# A minibinder against a mycobacterial EF-Tu-like domain

The starting design was a helical minibinder of 63 residues, modelled against strands and loops of a translation elongation factor EF-Tu-like domain-containing protein from Mycobacteriaceae.

Target: MFSMPIDDVFYIKGRGVVATGTIAEGSLRVGDQVWIGDRATVVDGIESFRKRRDEASVGDTIGVLFRSLTKAEVDPGAVLTGERGEDRGATFRL

Starting binder: NESKEDAIDKLYDIMEELARKGELEEIKKYFREFVEKYNISPELAKLIFQIFADYILELIAEQ

Modelled complex:
Amino acid sequence: MFSMPIDDVFYIKGRGVVATGTIAEGSLRVGDQVWIGDRATVVDGIESFRKRRDEASVGDTIGVLFRSLTKAEVDPGAVLTGERGEDRGATFRL
Amino acid sequence: NESKEDAIDKLYDIMEELARKGELEEIKKYFREFVEKYNISPELAKLIFQIFADYILELIAEQ
């Protein structure tokens, strides 16, 4: 299970909406389906200071890019959630 | 609510304008004021600045 409380939200002209926060649980990859409340969306990018932007895990402070949302659809203080667990996802068995 | 949205919009516009003028010290000053106003943690502040710097660089390279 992935979760990240959203700290700040801003719009970058030509790229989309970026929500910043620190991952509280699990991990995230570009292309993951995630939720902001009941709204489903897809992670279009991950920005981090001096880190790779394809994946992120618990404890990372990142910006998550959403190309398909407007700024009004992402509220600071909401929680971004998803289904991806720990970064060692290769060991997952349902 | 609306003051945060206004501040974010102003931050982008002002940093873009200052970058076109080459006023690097003014960019730093304006960004510091934003960080202080919203009590942004140092870690988030570095991330936000990097994201904006990347955008400004892309804008310059666009044309």

The binder's first helix lay along the target's F10, K13 and K71. Its third helix crossed T20, T61 and I62, ran beside E47 to F49, and reached F10, I12 and R15. All structures and effects on binding described here were computed, and none was measured. Each trial made one or more swaps in the parent, the best design up to that point.

## K to A at position 46

The binder's K46 rested against the target's F49. Following the swap, the complex showed essentially unchanged predicted binding, and the parent was kept. Alanine still touched F49, suggesting that lysine's length and charge were dispensable.

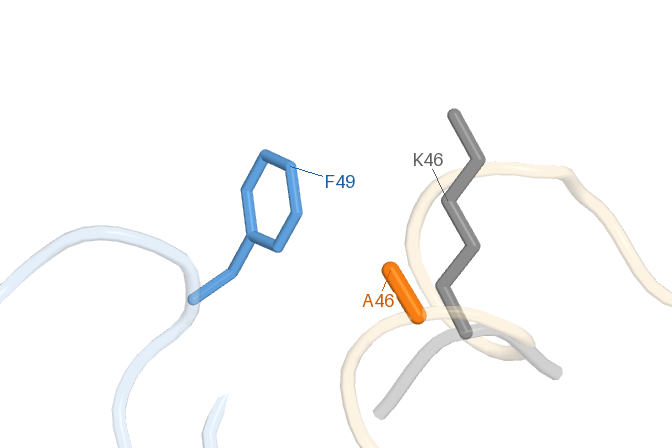
K to A at position 46 beside F49, with the old side chain gray, the new one orange and target residues blue. Throughout, dashed lines are the polar contacts of just the one model drawn; the text follows the consensus of the predictions, so the two can differ.

## I to F at position 8, L to N at position 47

The binder's I8 touched the target's F10, while L47 sat among the target's T20, E47, S48, T61 and I62. With both swaps, the modelled complex seemed more loosely bound. The binder could not be placed reliably, so crowding by phenylalanine and burial of a polar amide remained conjectures.

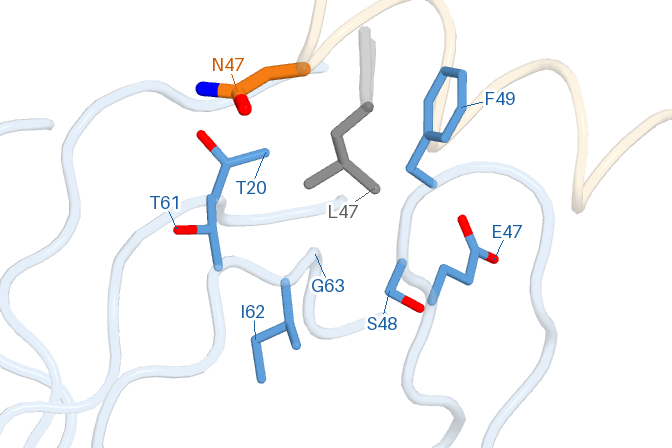
L to N at position 47, among the target's T20, S48, T61 and I62.

## E to H at position 5

The binder's E5 formed a salt bridge with the target's K71. The variant was predicted to be about on par with the parent, which stayed. Histidine leaned on the target's K71 and P76, perhaps making up for the lost charge pair.

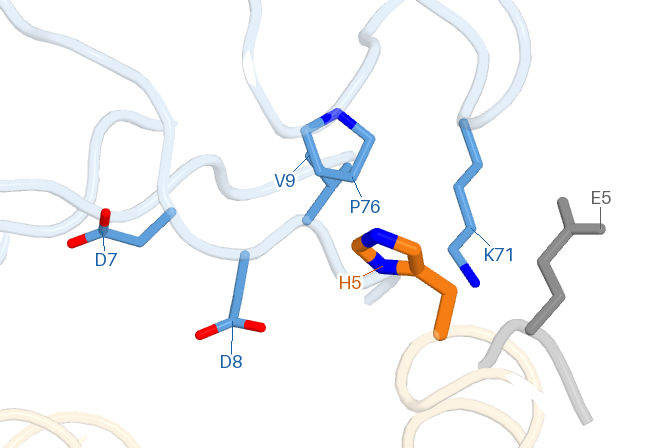
E to H at position 5, near the target's K71 and P76.

## Y to Q at position 12

The binder's Y12 lay against the target's K13. The swap left the binder about as sticky in the prediction and was not retained. Glutamine hydrogen-bonded to the backbone of the target's Y11, apparently an even trade for the ring's packing.

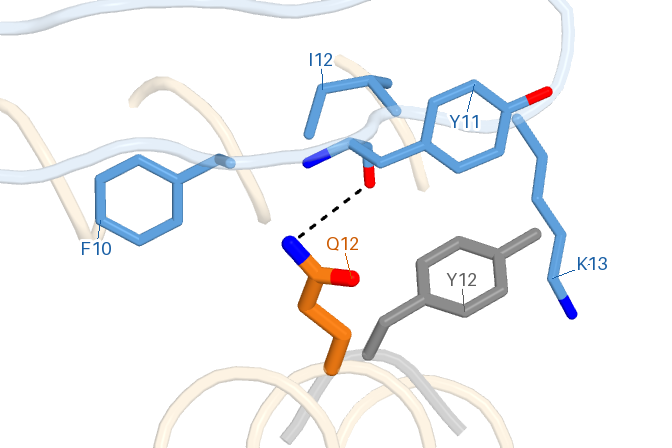
Y to Q at position 12, with the target's Y11 and K13.

## I to K at position 51

The binder's I51 packed against the target's E47. The lysine variant was predicted to engage the target less strongly than the parent did. No dependable arrangement emerged to explain this. Despite the nearby acid, the site may have been too enclosed for a charged group.

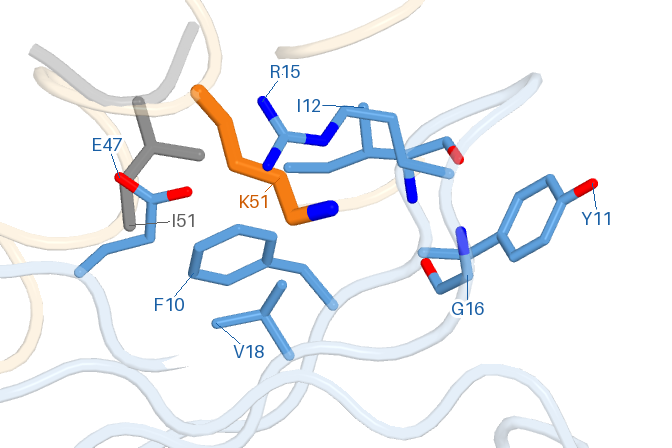
I to K at position 51, laid onto the parent's pose, with the target's F10, V18 and E47.

## D to R at position 54

The binder's D54 sat close to another acid, the target's E47. Following the swap, the complex showed improved predicted binding, and the variant became the parent. Arginine formed a salt bridge with E47 and packed against the target's K51 and R52, while the binder's E58 gained a bridge to R52. Turning repulsion into attraction probably outweighed placing arginine near the positive R52.

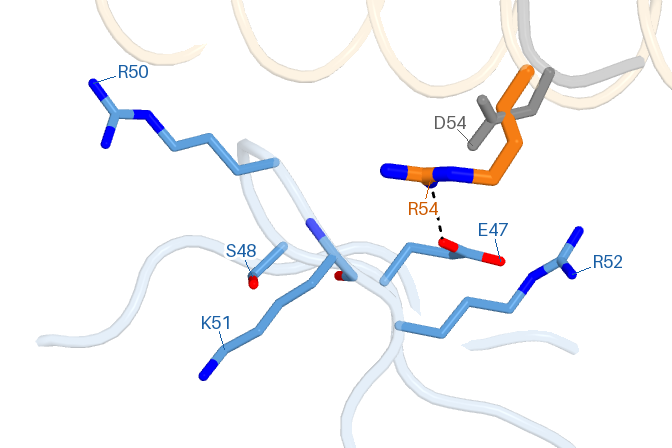
D to R at position 54, with the target's E47, K51 and R52.

## D to T at position 9

The binder's D9 made a salt bridge with the target's K71. With threonine, the modelled complex seemed more tightly bound, and the swap was carried forward. T9 touched the target's Y11 and hydrogen-bonded to its backbone. The binder's D6 took over pairing with K71, and its E16 paired with the target's K13, so the new hydrogen bond apparently came at little electrostatic cost.

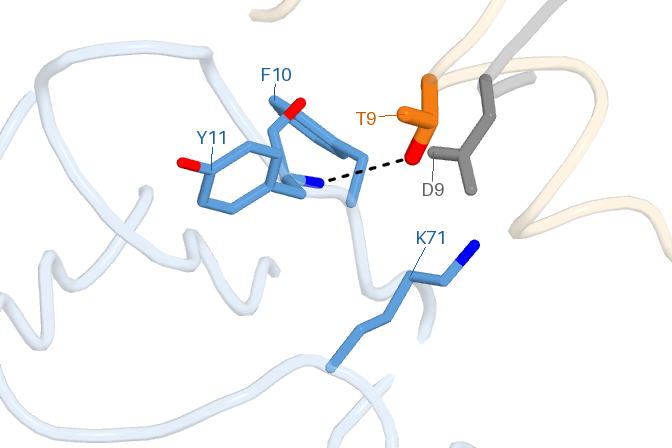
D to T at position 9, with the target's Y11 and K71.

## E to L at position 5, Y to W at position 55

The binder's E5 now touched the target's V9 and P76, near the acidic D8. Its Y55 contacted the target's I12 and R15 and hydrogen-bonded to E47. The variant was predicted to be a poorer binder than the parent. Leucine met the target's F10 and K71, and tryptophan kept tyrosine's partners while adding V18, but the binder's E16 lost its salt bridge. The contacts did not reveal which swap was responsible.

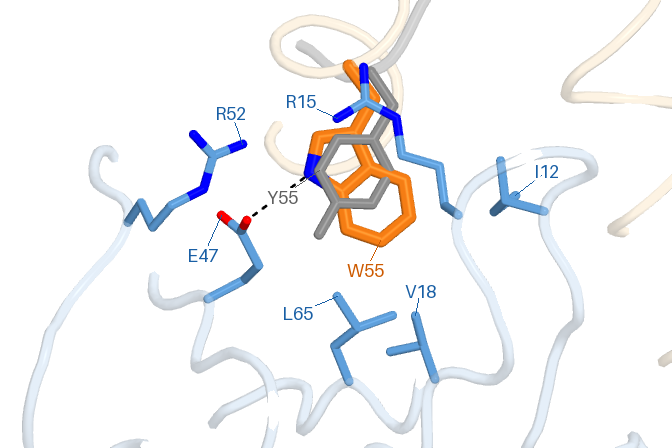
Y to W at position 55, among the target's I12, R15, V18 and E47.

## I to Y at position 8, I to N at position 51

These isoleucines rested on the target's F10 and E47, respectively. Together, the swaps rendered the binder far less sticky in the prediction. Its placement became uncertain. Adding polar groups at nonpolar contacts was a plausible cause, though neither swap was tested alone.

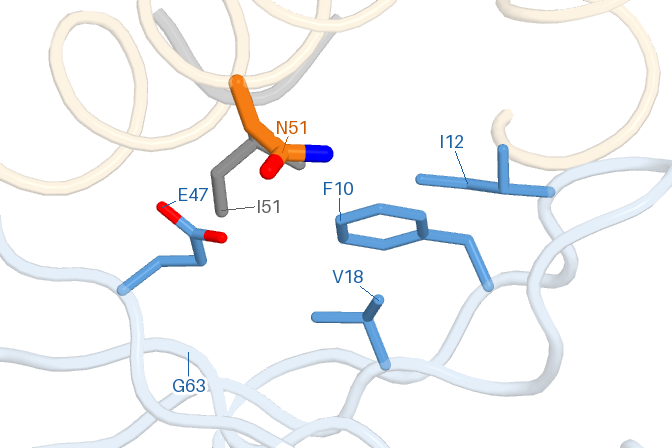
I to N at position 51, laid onto the parent's pose, with the target's F10, I12 and E47.

## T to L at position 9

The binder's T9 held the backbone of the target's Y11 through a hydrogen bond. The leucine variant was predicted to engage the target far less strongly than the parent did. Leucine only grazed Y11 and K71, and the binder's D6 lost its salt bridge. A larger, greasier side chain apparently could not replace a well-placed hydroxyl.

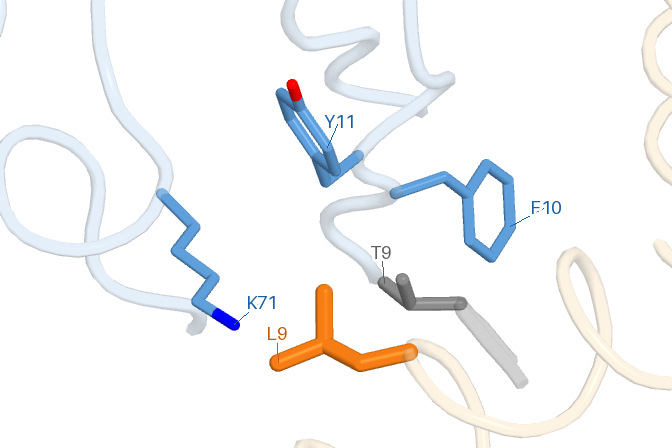
T to L at position 9, with the target's Y11 and K71.

## L to M at position 44

The binder's L44 touched the target's T20. Following the swap, the complex showed improved predicted binding, making this the new parent. Methionine kept T20 and also reached the target's D7 and T61, probably because its unbranched, flexible chain could follow the surface.

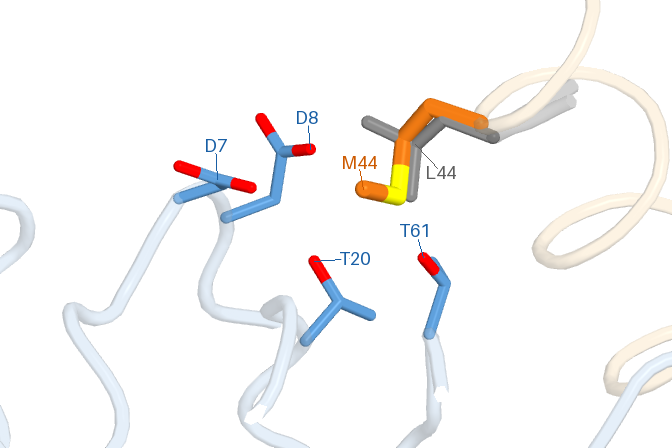
L to M at position 44, with the target's D7, T20 and T61.

## E to H at position 58, E to D at position 62

The binder's E58 formed salt bridges with the target's R15 and R52, whereas E62 merely brushed R15. With both swaps, the modelled complex seemed much more loosely bound. Neither new residue kept a lasting contact, and the binder's F52 came away from the target's F10 and I12. The lost bridges offered a likely explanation, although the swaps were not separated.

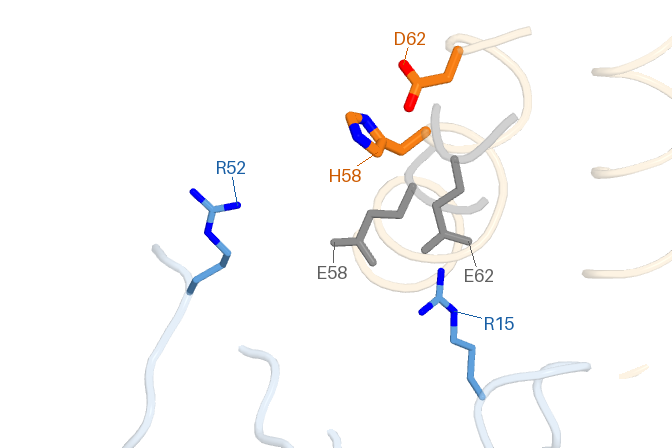
E to H at position 58 and E to D at position 62, with the target's R15 and R52.

## E to K at position 62

The binder's E62 lay just within reach of the target's R15. The lysine variant was expected to bind much like the parent, which was retained. K62 found no stable partner, suggesting that charge mattered little at this edge.

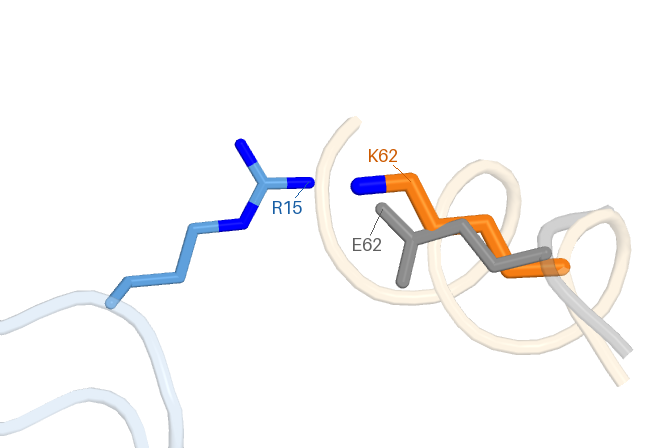
E to K at position 62, with the target's R15.

## Y to Q at position 12, alongside T9

In the current parent, Y12 packed against the target's I12. The swap rendered the binder less sticky in the prediction. Glutamine again bonded to the backbone of the target's Y11, but the binder's T9 lost its own bond there and turned to the target's K71. Competition for that backbone could explain why a swap tolerated before T9 arrived now carried a cost.

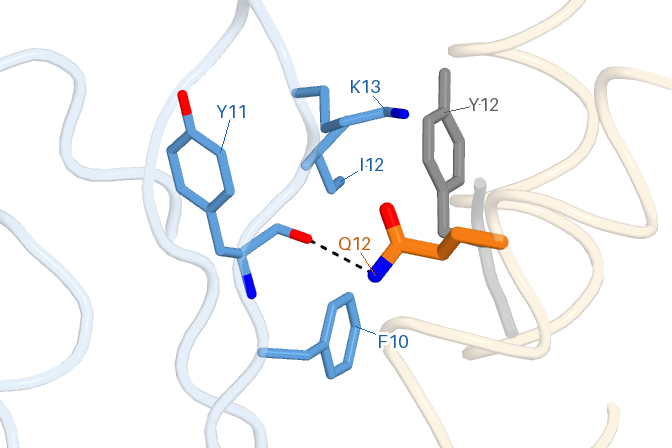
Y to Q at position 12, with the target's Y11 and I12.

## M to Y at position 44

The binder's M44 spanned the target's D7, T20 and T61. The tyrosine variant was predicted to engage the target less strongly than the parent did. It hydrogen-bonded to the target's D8 and T20 but gave up D7 and T61, and the binder's E43 also lost hold of T61. The rigid ring probably fitted less well than the pliable chain.

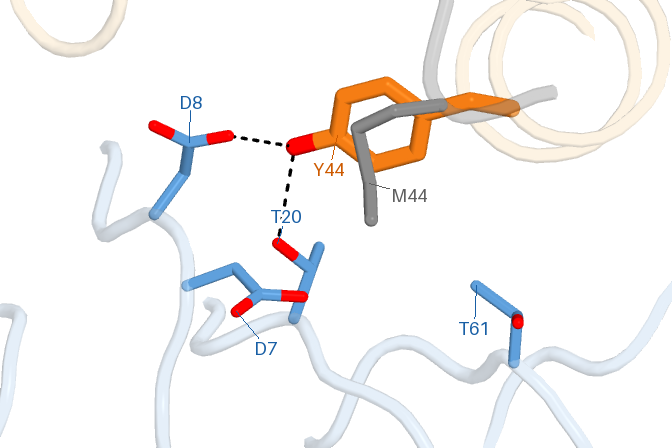
M to Y at position 44, with the target's D7, D8, T20 and T61.

## Y to Q at position 55

The binder's Y55 lay against the target's I12, R15 and E47, hydrogen-bonding to the last. Following the swap, the complex showed impaired predicted binding. Glutamine retained I12 and R15 but lost E47, presumably lacking the reach to span them all.

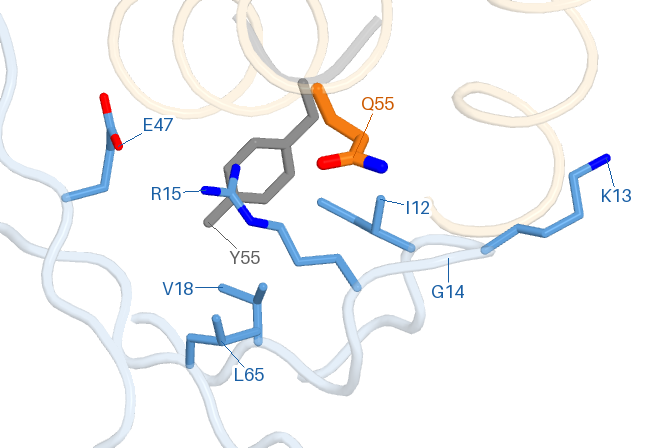
Y to Q at position 55, with the target's I12, R15 and E47.

## L to Y at position 24, Q to A at position 50

The binder's L24, on the second helix, had no persistent target contact, while Q50 touched the target's F49 and R50. With both swaps, the modelled complex seemed far more tightly bound, and both were kept. Y24 stayed out of the interface and A50 still met F49. The binder's R54 gained hydrogen bonds to the backbones of the target's S48 and F49 and no longer lay close to R52. Alanine may have made room for that shift, but an indirect contribution from Y24 could not be excluded.

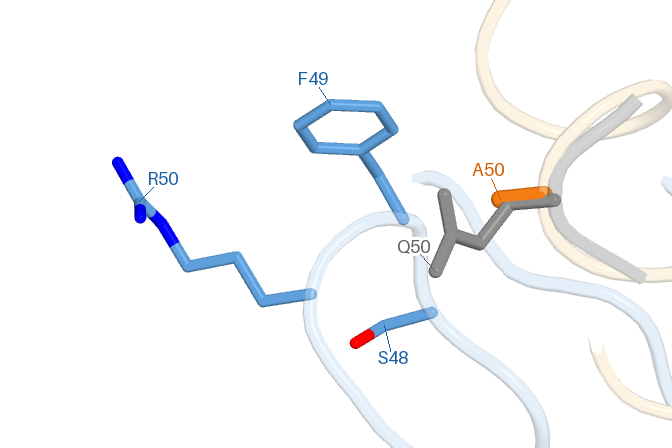
Q to A at position 50, with the target's S48, F49 and R50.

## The resulting design

The best design overall: NESKEDAITKLYDIMEELARKGEYEEIKKYFREFVEKYNISPEMAKLIFAIFARYILELIAEQ

It carried D to T at position 9, L to Y at 24, L to M at 44, Q to A at 50 and D to R at 54. Its interface was modelled with confidence, and its predicted binding was far better than that of the starting design.

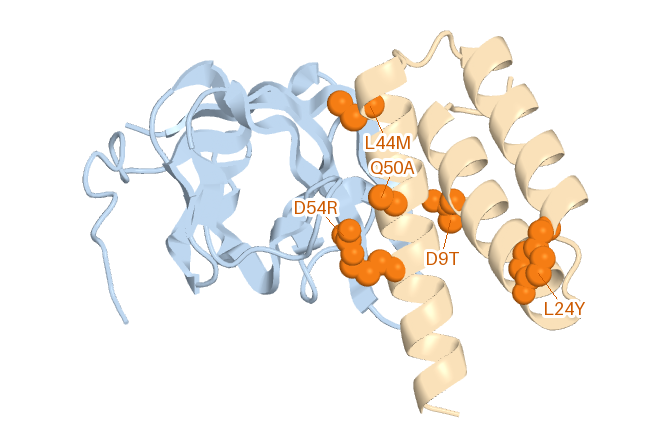
The final complex, with the target pale blue, the binder pale orange and the changed side chains as orange spheres.

## What this target wants from a binder

The predictions favored complementary charges on the binder's third helix: arginine at 54 facing the target's E47, and glutamate at 58 facing its R15 and R52. They also favored flexible methionine at 44, tyrosine at 55 spanning the target's I12 and E47, and alanine at 50, tested only together with tyrosine at 24. On the first helix, they preferred threonine at 9, bonded to the backbone of the target's Y11, with tyrosine kept at 12.

The binder's nonpolar I8, L47 and I51 appeared worth preserving, although only position 51 was changed alone. Positions 5, 46 and 62 each tolerated a swap. The predictions argued against an acid at 54, a charged or polar residue at 51, leucine at 9, tyrosine at 44, and a new hydrogen bond that displaced an existing one.